# Editing a minibinder against a DUF1540 domain-containing protein

The target was a DUF1540 domain-containing protein from Actinomycetes.

Target sequence: MQLPVISECAAESCAYNNDHTCHAVAITVGDLSDPVCETFMSADMEGGEPSVTGRVGACKMADCRHNTGLECHAPSITVGYERESVDCLTYAQA

Starting minibinder: QLRISDRIAALIVKDEDGNRLIIYDKDRGTSVEVELDFDPQQVDILDDRTVQVLGFDKERGLRLQRRNVDTGETMTVDVPLNGEEIPVGFNR

A model of the two together, with the target as the first chain:
């Protein structure tokens, strides 16, 4: 089983973001209705593991065409701002 | 690291006694303390009963562990850190 990498994250305010690269070990996507990055942390500090590019550990968006069993099967995803939240921009309703 | 939902509070603890995951079940008013044999980095609550811990195992790479707080069942998945997505380097 492989977890898709986050190829780019535009959320520069996230503590895990360094130069559009996510350094969280993995993220969880989704809450009740939106494909938000639930791992997003707005803080004045650098977090995560700098030698690792983040992956999607779980996705709660059961209606996404890429989601099977809480797992994302896209080749990769991108993350960015959508209105007032940081979202998976690869989300696509099945 | 700490995550809280309506039912569950889950906390990673790393100290001289070892690495542990603490899960409070607010519906039952109980807590459990689970010893972890890998280096936990992140915890997430996936639904009203499922807690997921991600971290590094020194021999197996990325380790994902999902726990059902109702049954105590645990699923562990290891994802090798190889290929073009992760730079080759020392992992000690």
């Amino acid at each position: 089983m492989q977890l898709p990498v986050i190829s780019e994250c535009a959320a520069e305010s996230c503590a895990y973001n360094n130069d559009h690269t996510c350094h969280a070990v993995a993220i969880t996507v989704g809450d009740l209705s939106d494909p938000v990055c639930e791992t997003f942390m707005s803080a004045d500090m650098e977090g995560g593991e700098p030698s690792v590019t983040g992956r999607v550990g779980a996705c709660k968006m059961a209606d996404c065409r890429h989601n099977t069993g809480l797992e994302c099967h896209a080749p990769s995803i991108t993350v960015g701002y959508e209105r007032e939240s940081v979202d998976c921009l690869t989300y696509a309703q099945a | 690291q700490l995550r809280i939902s309506d039912r569950i509070a889950a906390l990673i603890v790393k100290d001289e006694d070892g690495n542990r995951l603490i899960i409070y079940d607010k519906d039952r008013g109980t807590s459990v303390e689970v010893e972890l044999d890998f280096d936990p980095q992140q915890v997430d609550i996936l639904d009203d009963r499922t807690v997921q811990v991600l971290g590094f195992d020194k021999e197996r790479g990325l380790r994902l562990q999902r726990r059902n707080v109702d049954t105590g069942e645990t699923m562990t998945v290891d994802v090798p850190l190889n290929g073009e997505e992760i730079p080759v380097g020392f992992n000690r």

All structures and binding outcomes described here were computed, and none was measured.

## Q42F

This edit put an aromatic ring in place of Gln42, in strand 5 of the binder. The starting design, which served as the first parent, had no reliable docked position, so Gln42 had no assignable partners. The mutant was predicted to bind worse and was dropped. It could not be placed reliably either, leaving no contacts to explain the decline.

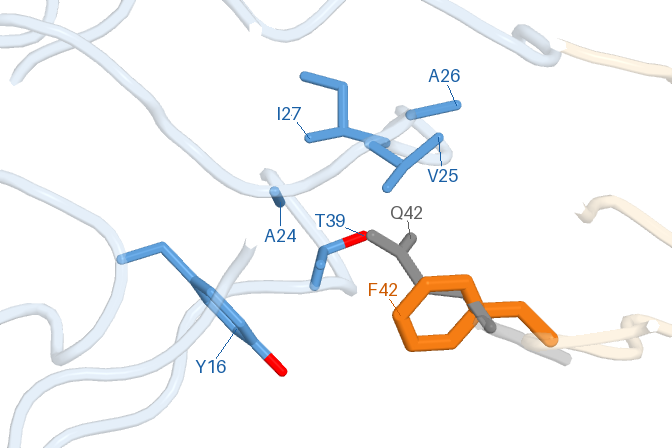
Q42F near target Tyr16, Val25 and Ala26, with the old side chain in gray, the new one in orange and target residues in blue. Dashes in these pictures mark polar contacts in a single prediction; the text counts only contacts that most of the models share.

## I86K

Ile86 in strand 9, also without known partners, became a positively charged lysine. Predicted binding was essentially unchanged, and the parent stayed. Lys86 made no lasting contact with the target.

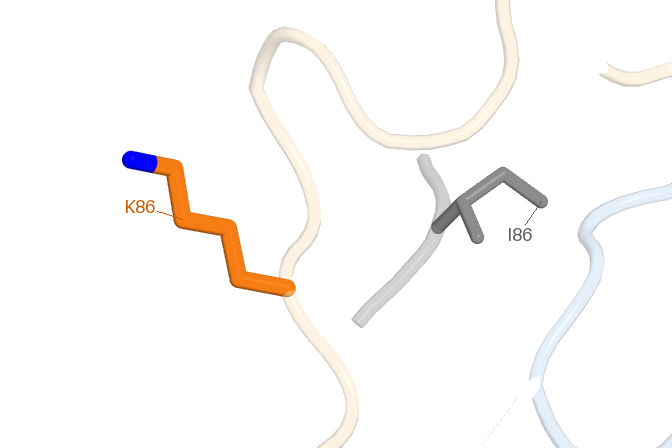
I86K, with the old binder overlaid on the new pose and no target residue near enough to draw.

## Q42F+F56Y+P87R

Q42F was combined with a hydroxyl added to Phe56 in strand 6 and an arginine replacing Pro87 in strand 9. None of the old residues had defined contacts. This mutant was predicted to bind better and became the parent.

Tyr56 lay against the target's Val25, Glu49 and Val52, where a broad ring can cover nonpolar surface. Phe42 only grazed target Tyr16, and Arg87 had no steady partner. Removing proline may have made strand 9 more regular, but no single edit could be credited.

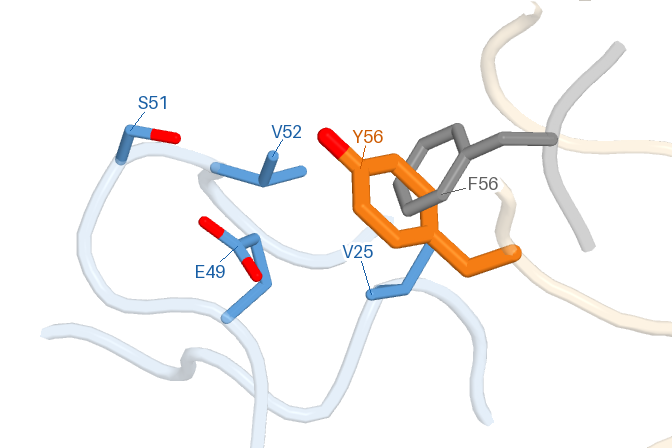
F56Y beside target Val25, Glu49, Ser51 and Val52.

## Q52K+Y56Q+M75R

In strand 6, Gln52 had lightly touched the target's Gly57 and Ala58, while Tyr56 covered its Val25, Glu49 and Val52. Met75 in strand 8 had rested on target Met1. With lysine, glutamine and arginine in these respective places, predicted binding worsened and the mutant was discarded.

It had no dependable pose. Exchanging two packing side chains for polar ones may have cost hydrophobic contact, though the three effects could not be separated.

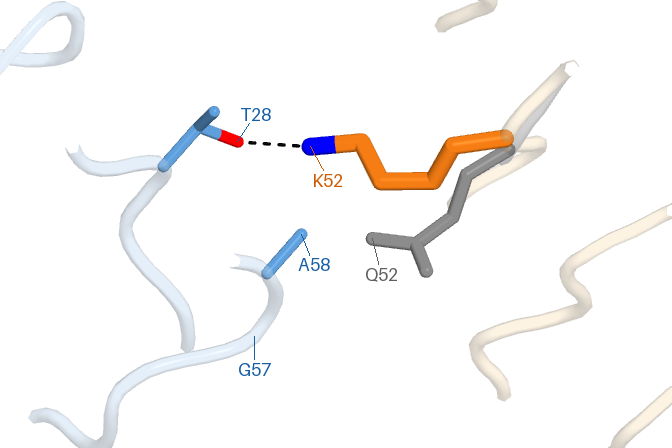
Q52K with target Thr28, Gly57 and Ala58.

## V77I

Val77 in strand 8 had packed against target Met1, and isoleucine lengthened it by one carbon. The mutant was predicted to bind much better and replaced the parent.

Ile77 itself only brushed the target's Leu3 and Glu71. Elsewhere, binder Met75 left target Met1, binder Arg66 settled against target Glu71, and binder Glu85 packed on target Gln2 and hydrogen-bonded to the backbone of target Leu3. The larger side chain probably helped indirectly, by changing how the target's N-terminus lay against the binder.

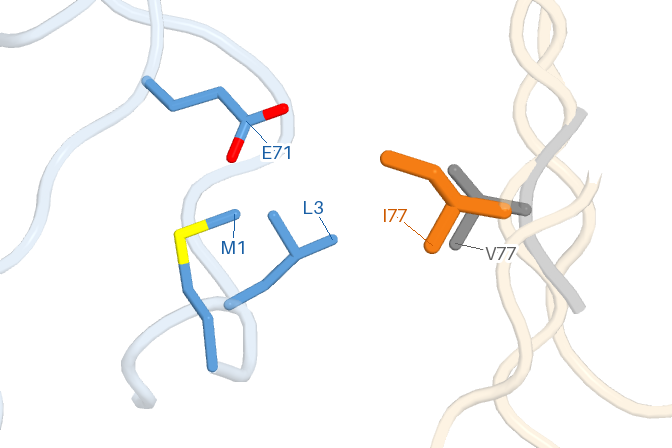
V77I among target Met1, Leu3 and Glu71.

## D44N+Y56V+E85Q

Two acids became amides, and Tyr56 shrank to valine. Asp44 in strand 5 had packed against and hydrogen-bonded to target Thr28, close to the like charge of target Glu38. Tyr56 had covered the patch around target Val25, and Glu85 in strand 9 had held target Gln2 and Leu3. Predicted binding was much worse, so the parent was retained.

No reliable pose remained. Any relief of repulsion from Glu38 was apparently outweighed, perhaps by the missing ring or altered hydrogen bonds.

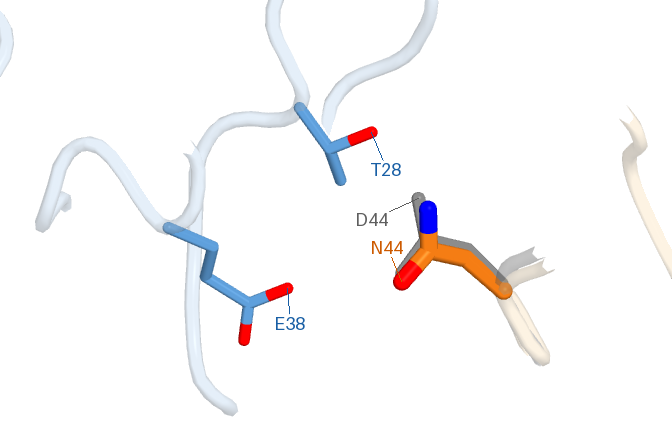
D44N near target Thr28 and Glu38, with the mutant overlaid on the earlier design's pose.

## R66L

Arg66 in strand 7 had hydrogen-bonded to the backbone of target Gly57 and formed a salt bridge with target Glu71, against which it also packed. The leucine mutant was predicted to bind far worse and was rejected.

It could no longer be docked with confidence. Leucine offers neither a charge nor a side-chain hydrogen-bond donor, which suggested that this site depended on arginine's polar tip.

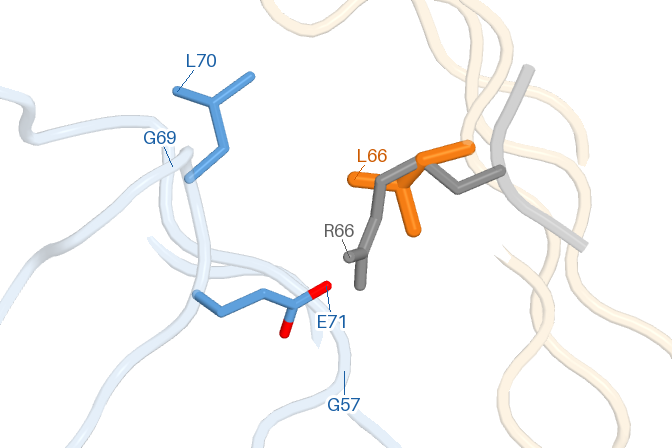
R66L with target Gly57, Gly69, Leu70 and Glu71.

## V69I

Val69, in a binder loop without steady target contact, was enlarged to isoleucine. The mutant was predicted to bind about as well as the parent and was not adopted. Ile69 likewise stayed off the target, and binder Asp44 stopped packing on target Thr28 at no evident cost.

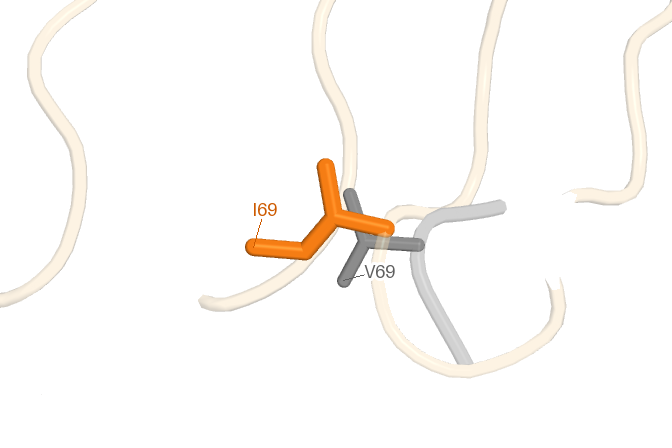
V69I, with no target residue close enough to show.

## L2V+V53L+Y56F

Leu2 in strand 1 and Val53 in strand 6, neither in steady contact with the target, exchanged side-chain types. Tyr56, which lay on target Val25, Glu49 and Val52, lost its hydroxyl. Predicted binding hardly moved, and the parent stayed.

Val2 and Leu53 remained outside the interface, while Phe56 kept tyrosine's partners, suggesting that the ring mattered more than the hydroxyl. Binder Asp44 gained a salt bridge to target Lys60 and lost its packing on target Thr28.

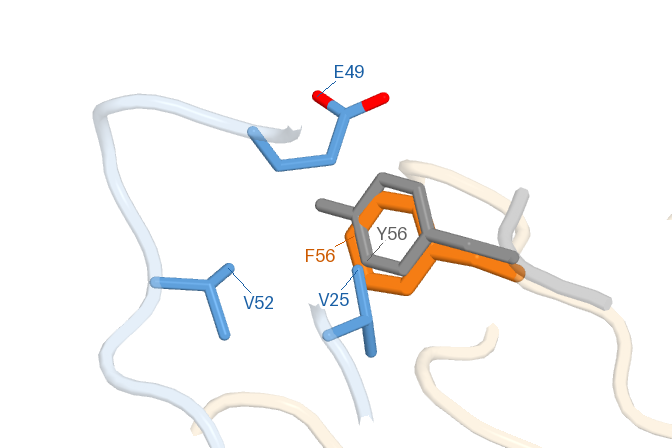
Y56F against target Val25, Glu49 and Val52.

## T76I

Thr76 in strand 8 had no lasting target partner. Isoleucine preserved its branched shape while removing the hydroxyl. This mutant was predicted to bind better and was carried forward as the parent.

Ile76 did not engage the target either, but binder Leu64 now packed on target Leu3, while binder Asp44 lost its packing on target Thr28. A small adjustment of the sheet was a possible cause, although the contacts did not establish one.

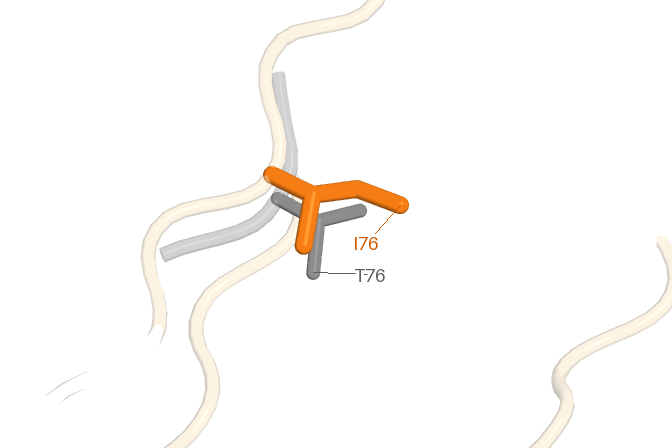
T76I, with no target residue within drawing range.

## I77N

Ile77, in light contact with target Leu3 and Glu71, was replaced by polar asparagine. Predicted binding fell sharply, and the edit was discarded.

Asn77 just reached target Met1. Binder Arg66 lost its packing and salt bridge with target Glu71, and binder Glu85 lost its hydrogen bond to target Leu3. New contacts from the binder's Asp44, Arg66 and Val79, to target Thr28, the Gly69 backbone and Leu3 respectively, did not compensate. As with V77I, nonpolar bulk here seemed to position the surrounding interactions.

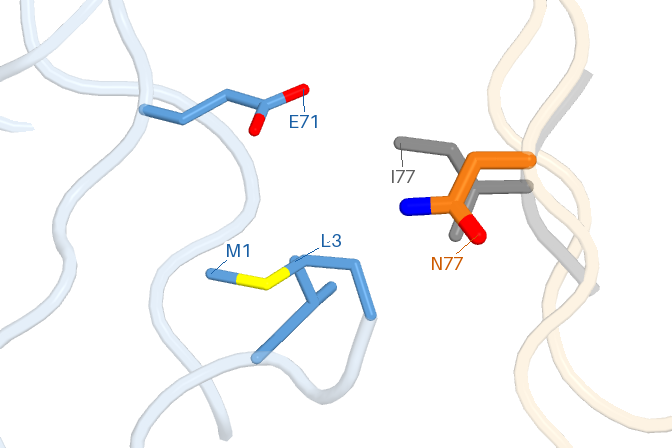
I77N with target Met1, Leu3 and Glu71.

## L46I+L62F+I77T

Leu46 in strand 5 had packed on target Ala58 and Leu70, Leu62 in strand 7 on target Val25 and Ala26, and Ile77 lightly on target Leu3 and Glu71. Changing them to isoleucine, phenylalanine and threonine gave much worse predicted binding, so the parent remained.

The mutant lacked a trustworthy pose. Altered branching at 46, crowding at 62 or a smaller, polar residue at 77 could each have contributed.

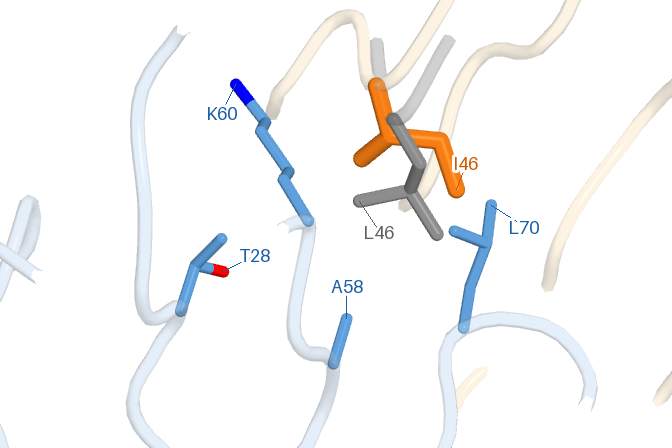
L46I near target Thr28, Ala58, Lys60 and Leu70.

## R87Y

In the parent, Arg87 in strand 9 formed a salt bridge with target Glu71. With tyrosine there, the design was predicted to bind far worse and was set aside.

Tyr87 found no steady partner, and the pose shifted. The binder's Gln52 lost its hydrogen bond to the target's Gly57 backbone, and its Arg66 and Glu85 stopped packing on target Glu71 and Gln2, although its Asp44 gained a salt bridge to target Lys60. The charge pair at 87 had probably helped hold the binder in register.

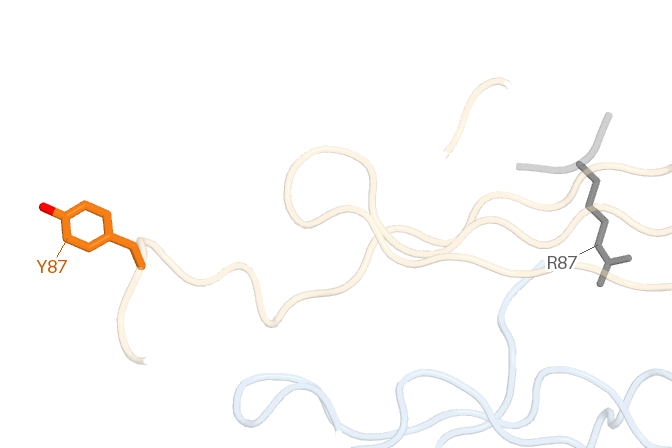
R87Y, with the old binder overlaid on the new pose and no target residue near enough to draw.

## G83N

Gly83 in strand 9, which had grazed target Gln2, was given an asparagine side chain. Predicted binding dropped steeply, and glycine was kept.

Asn83 instead brushed target Arg55. The binder's Ile77, Val79 and Leu81 gained packing on target Met1, Leu3 and Val52, but its Gln52, Leu64 and Arg66 lost their respective hydrogen bond to Gly57 and packing on Leu3 and Glu71. Glycine may have allowed a backbone shape or close approach that asparagine could not.

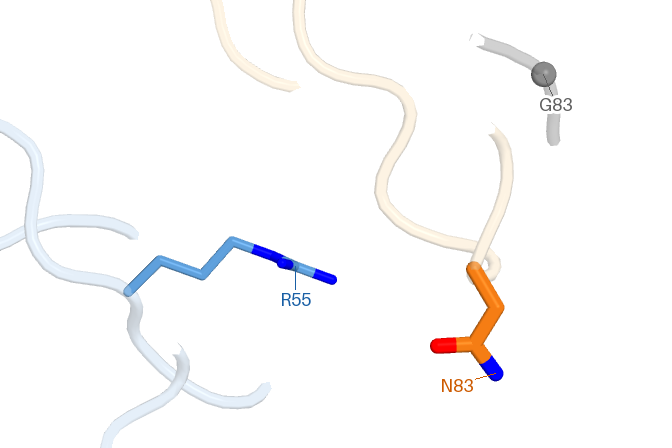
G83N near target Arg55, with the old binder overlaid on the new pose.

## L81E

Leu81, a binder loop residue without a steady target partner, became negatively charged glutamate. The mutant was predicted to bind worse and was not kept.

Glu81 lightly touched target Ser51 and Val52, and binder Ile77 and Val88 packed on target Met1. The same contacts of binder Gln52, Leu64 and Arg66 were lost as with G83N, suggesting that this stretch influenced how the wider interface sat.

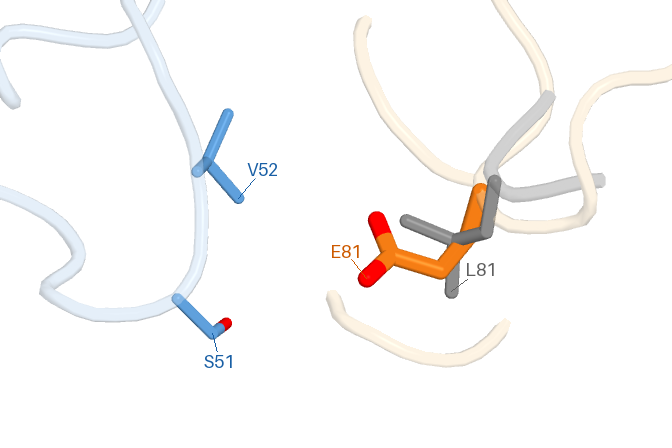
L81E beside target Ser51 and Val52.

## Y56H

Tyr56, lying on target Val25, Glu49 and Val52, was exchanged for histidine. Much worse binding was predicted, and the parent was retained.

His56 only skimmed Val25 and Glu49 and no longer reached Val52. Since phenylalanine had preserved the packing, histidine's ring was probably too small and polar for this patch.

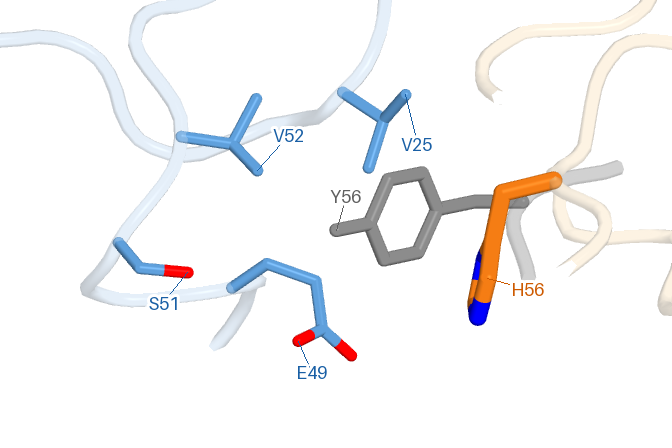
Y56H with target Val25, Glu49, Ser51 and Val52.

## L46I

Leu46, packed on target Ala58 and Leu70, was now changed to isoleucine alone. This mutant was predicted to bind far worse and was dropped.

Ile46 kept both partners and added target Lys60, so the contacts did not explain the loss. Isoleucine branches nearer the backbone and may have fitted less comfortably. This edit alone could have accounted for the decline of L46I+L62F+I77T.

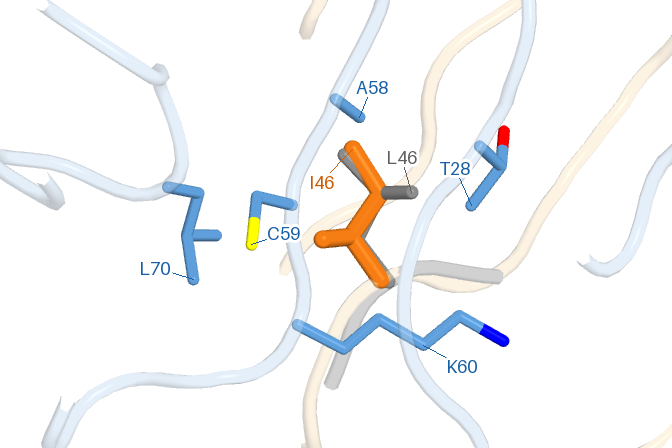
L46I among target Thr28, Ala58, Cys59, Lys60 and Leu70.

## E85A

Glu85 had packed on target Met1 and Gln2 and hydrogen-bonded to the backbone of target Leu3. Trimming it to alanine made predicted binding much worse, so the parent stayed.

Ala85 retained only a slight touch on Met1. Binder Gln52 also lost its hydrogen bond to target Gly57, and binder Arg66 its packing on target Glu71. Glutamate's reach and carboxylate probably secured the target's N-terminus.

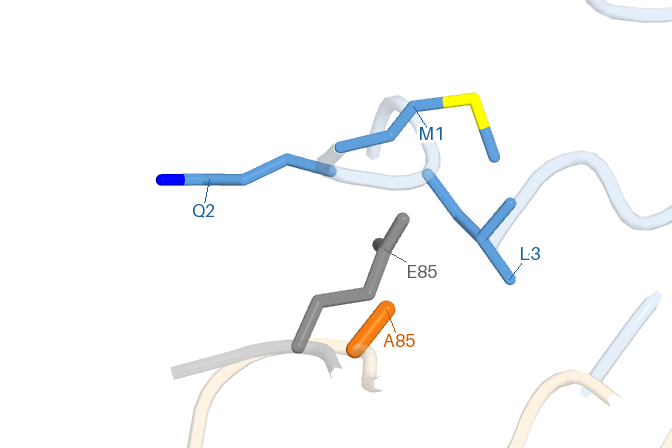
E85A with target Met1, Gln2 and Leu3.

## P80R

Pro80 in strand 8, which had no steady target contact, was replaced by arginine. The mutant was predicted to bind better and became the parent.

Arg80 had no lasting partner either, though binder Asp44 regained its packing on target Thr28. The contacts offered little explanation. Releasing proline's backbone constraint or adding positive charge near an acidic target might have helped.

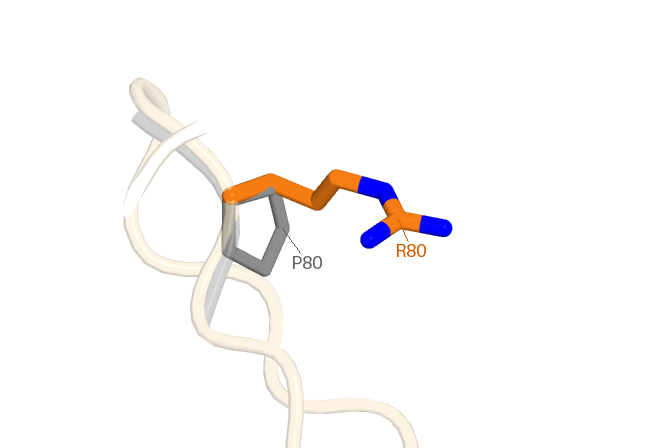
P80R, with no target residue close enough to draw.

## The final design

The best design carried Q42F+F56Y+T76I+V77I+P80R+P87R. It had a confidently modelled interface and was predicted to bind far better than the starting design.

Final sequence: QLRISDRIAALIVKDEDGNRLIIYDKDRGTSVEVELDFDPQFVDILDDRTVQVLGYDKERGLRLQRRNVDTGETMIIDVRLNGEEIRVGFNR

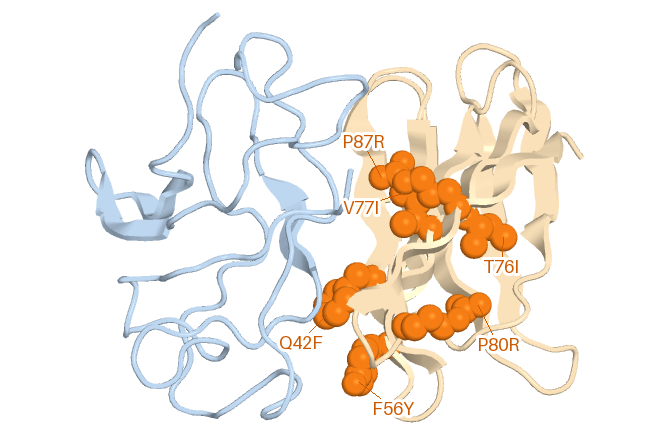
The final complex, with the target in pale blue, the binder in pale orange and side chains that differ from the start as orange spheres.

## What the target wants from a binder

The predictions favored nonpolar packing of a particular shape. Binder position 56 suited tyrosine or phenylalanine over target Val25, Glu49 and Val52, and position 46 suited leucine against target Ala58 and Leu70. The binder's Thr50, Leu62, Leu64 and Val79 extended the packing, though none was tested alone.

They also favored arginines at binder positions 66 and 87, paired with target Glu71, and glutamate at 85 to hold the target's N-terminus. Further hydrogen bonds linked binder Asp44 to target Thr28, the backbone of binder Ile45 to target Lys60, and binder Gln52 and Arg66 to the target's Gly57 backbone. Ile76, Ile77 and Arg80 improved predicted binding with little or no direct contact, probably by supporting this arrangement.

The predictions argued against histidine at binder position 56, isoleucine at 46, uncharged replacements for Arg66 or Arg87, and shortening Glu85. They also disfavored a polar residue at 77, an acid at 81 and a side chain as large as asparagine's at 83, even where these created new contacts.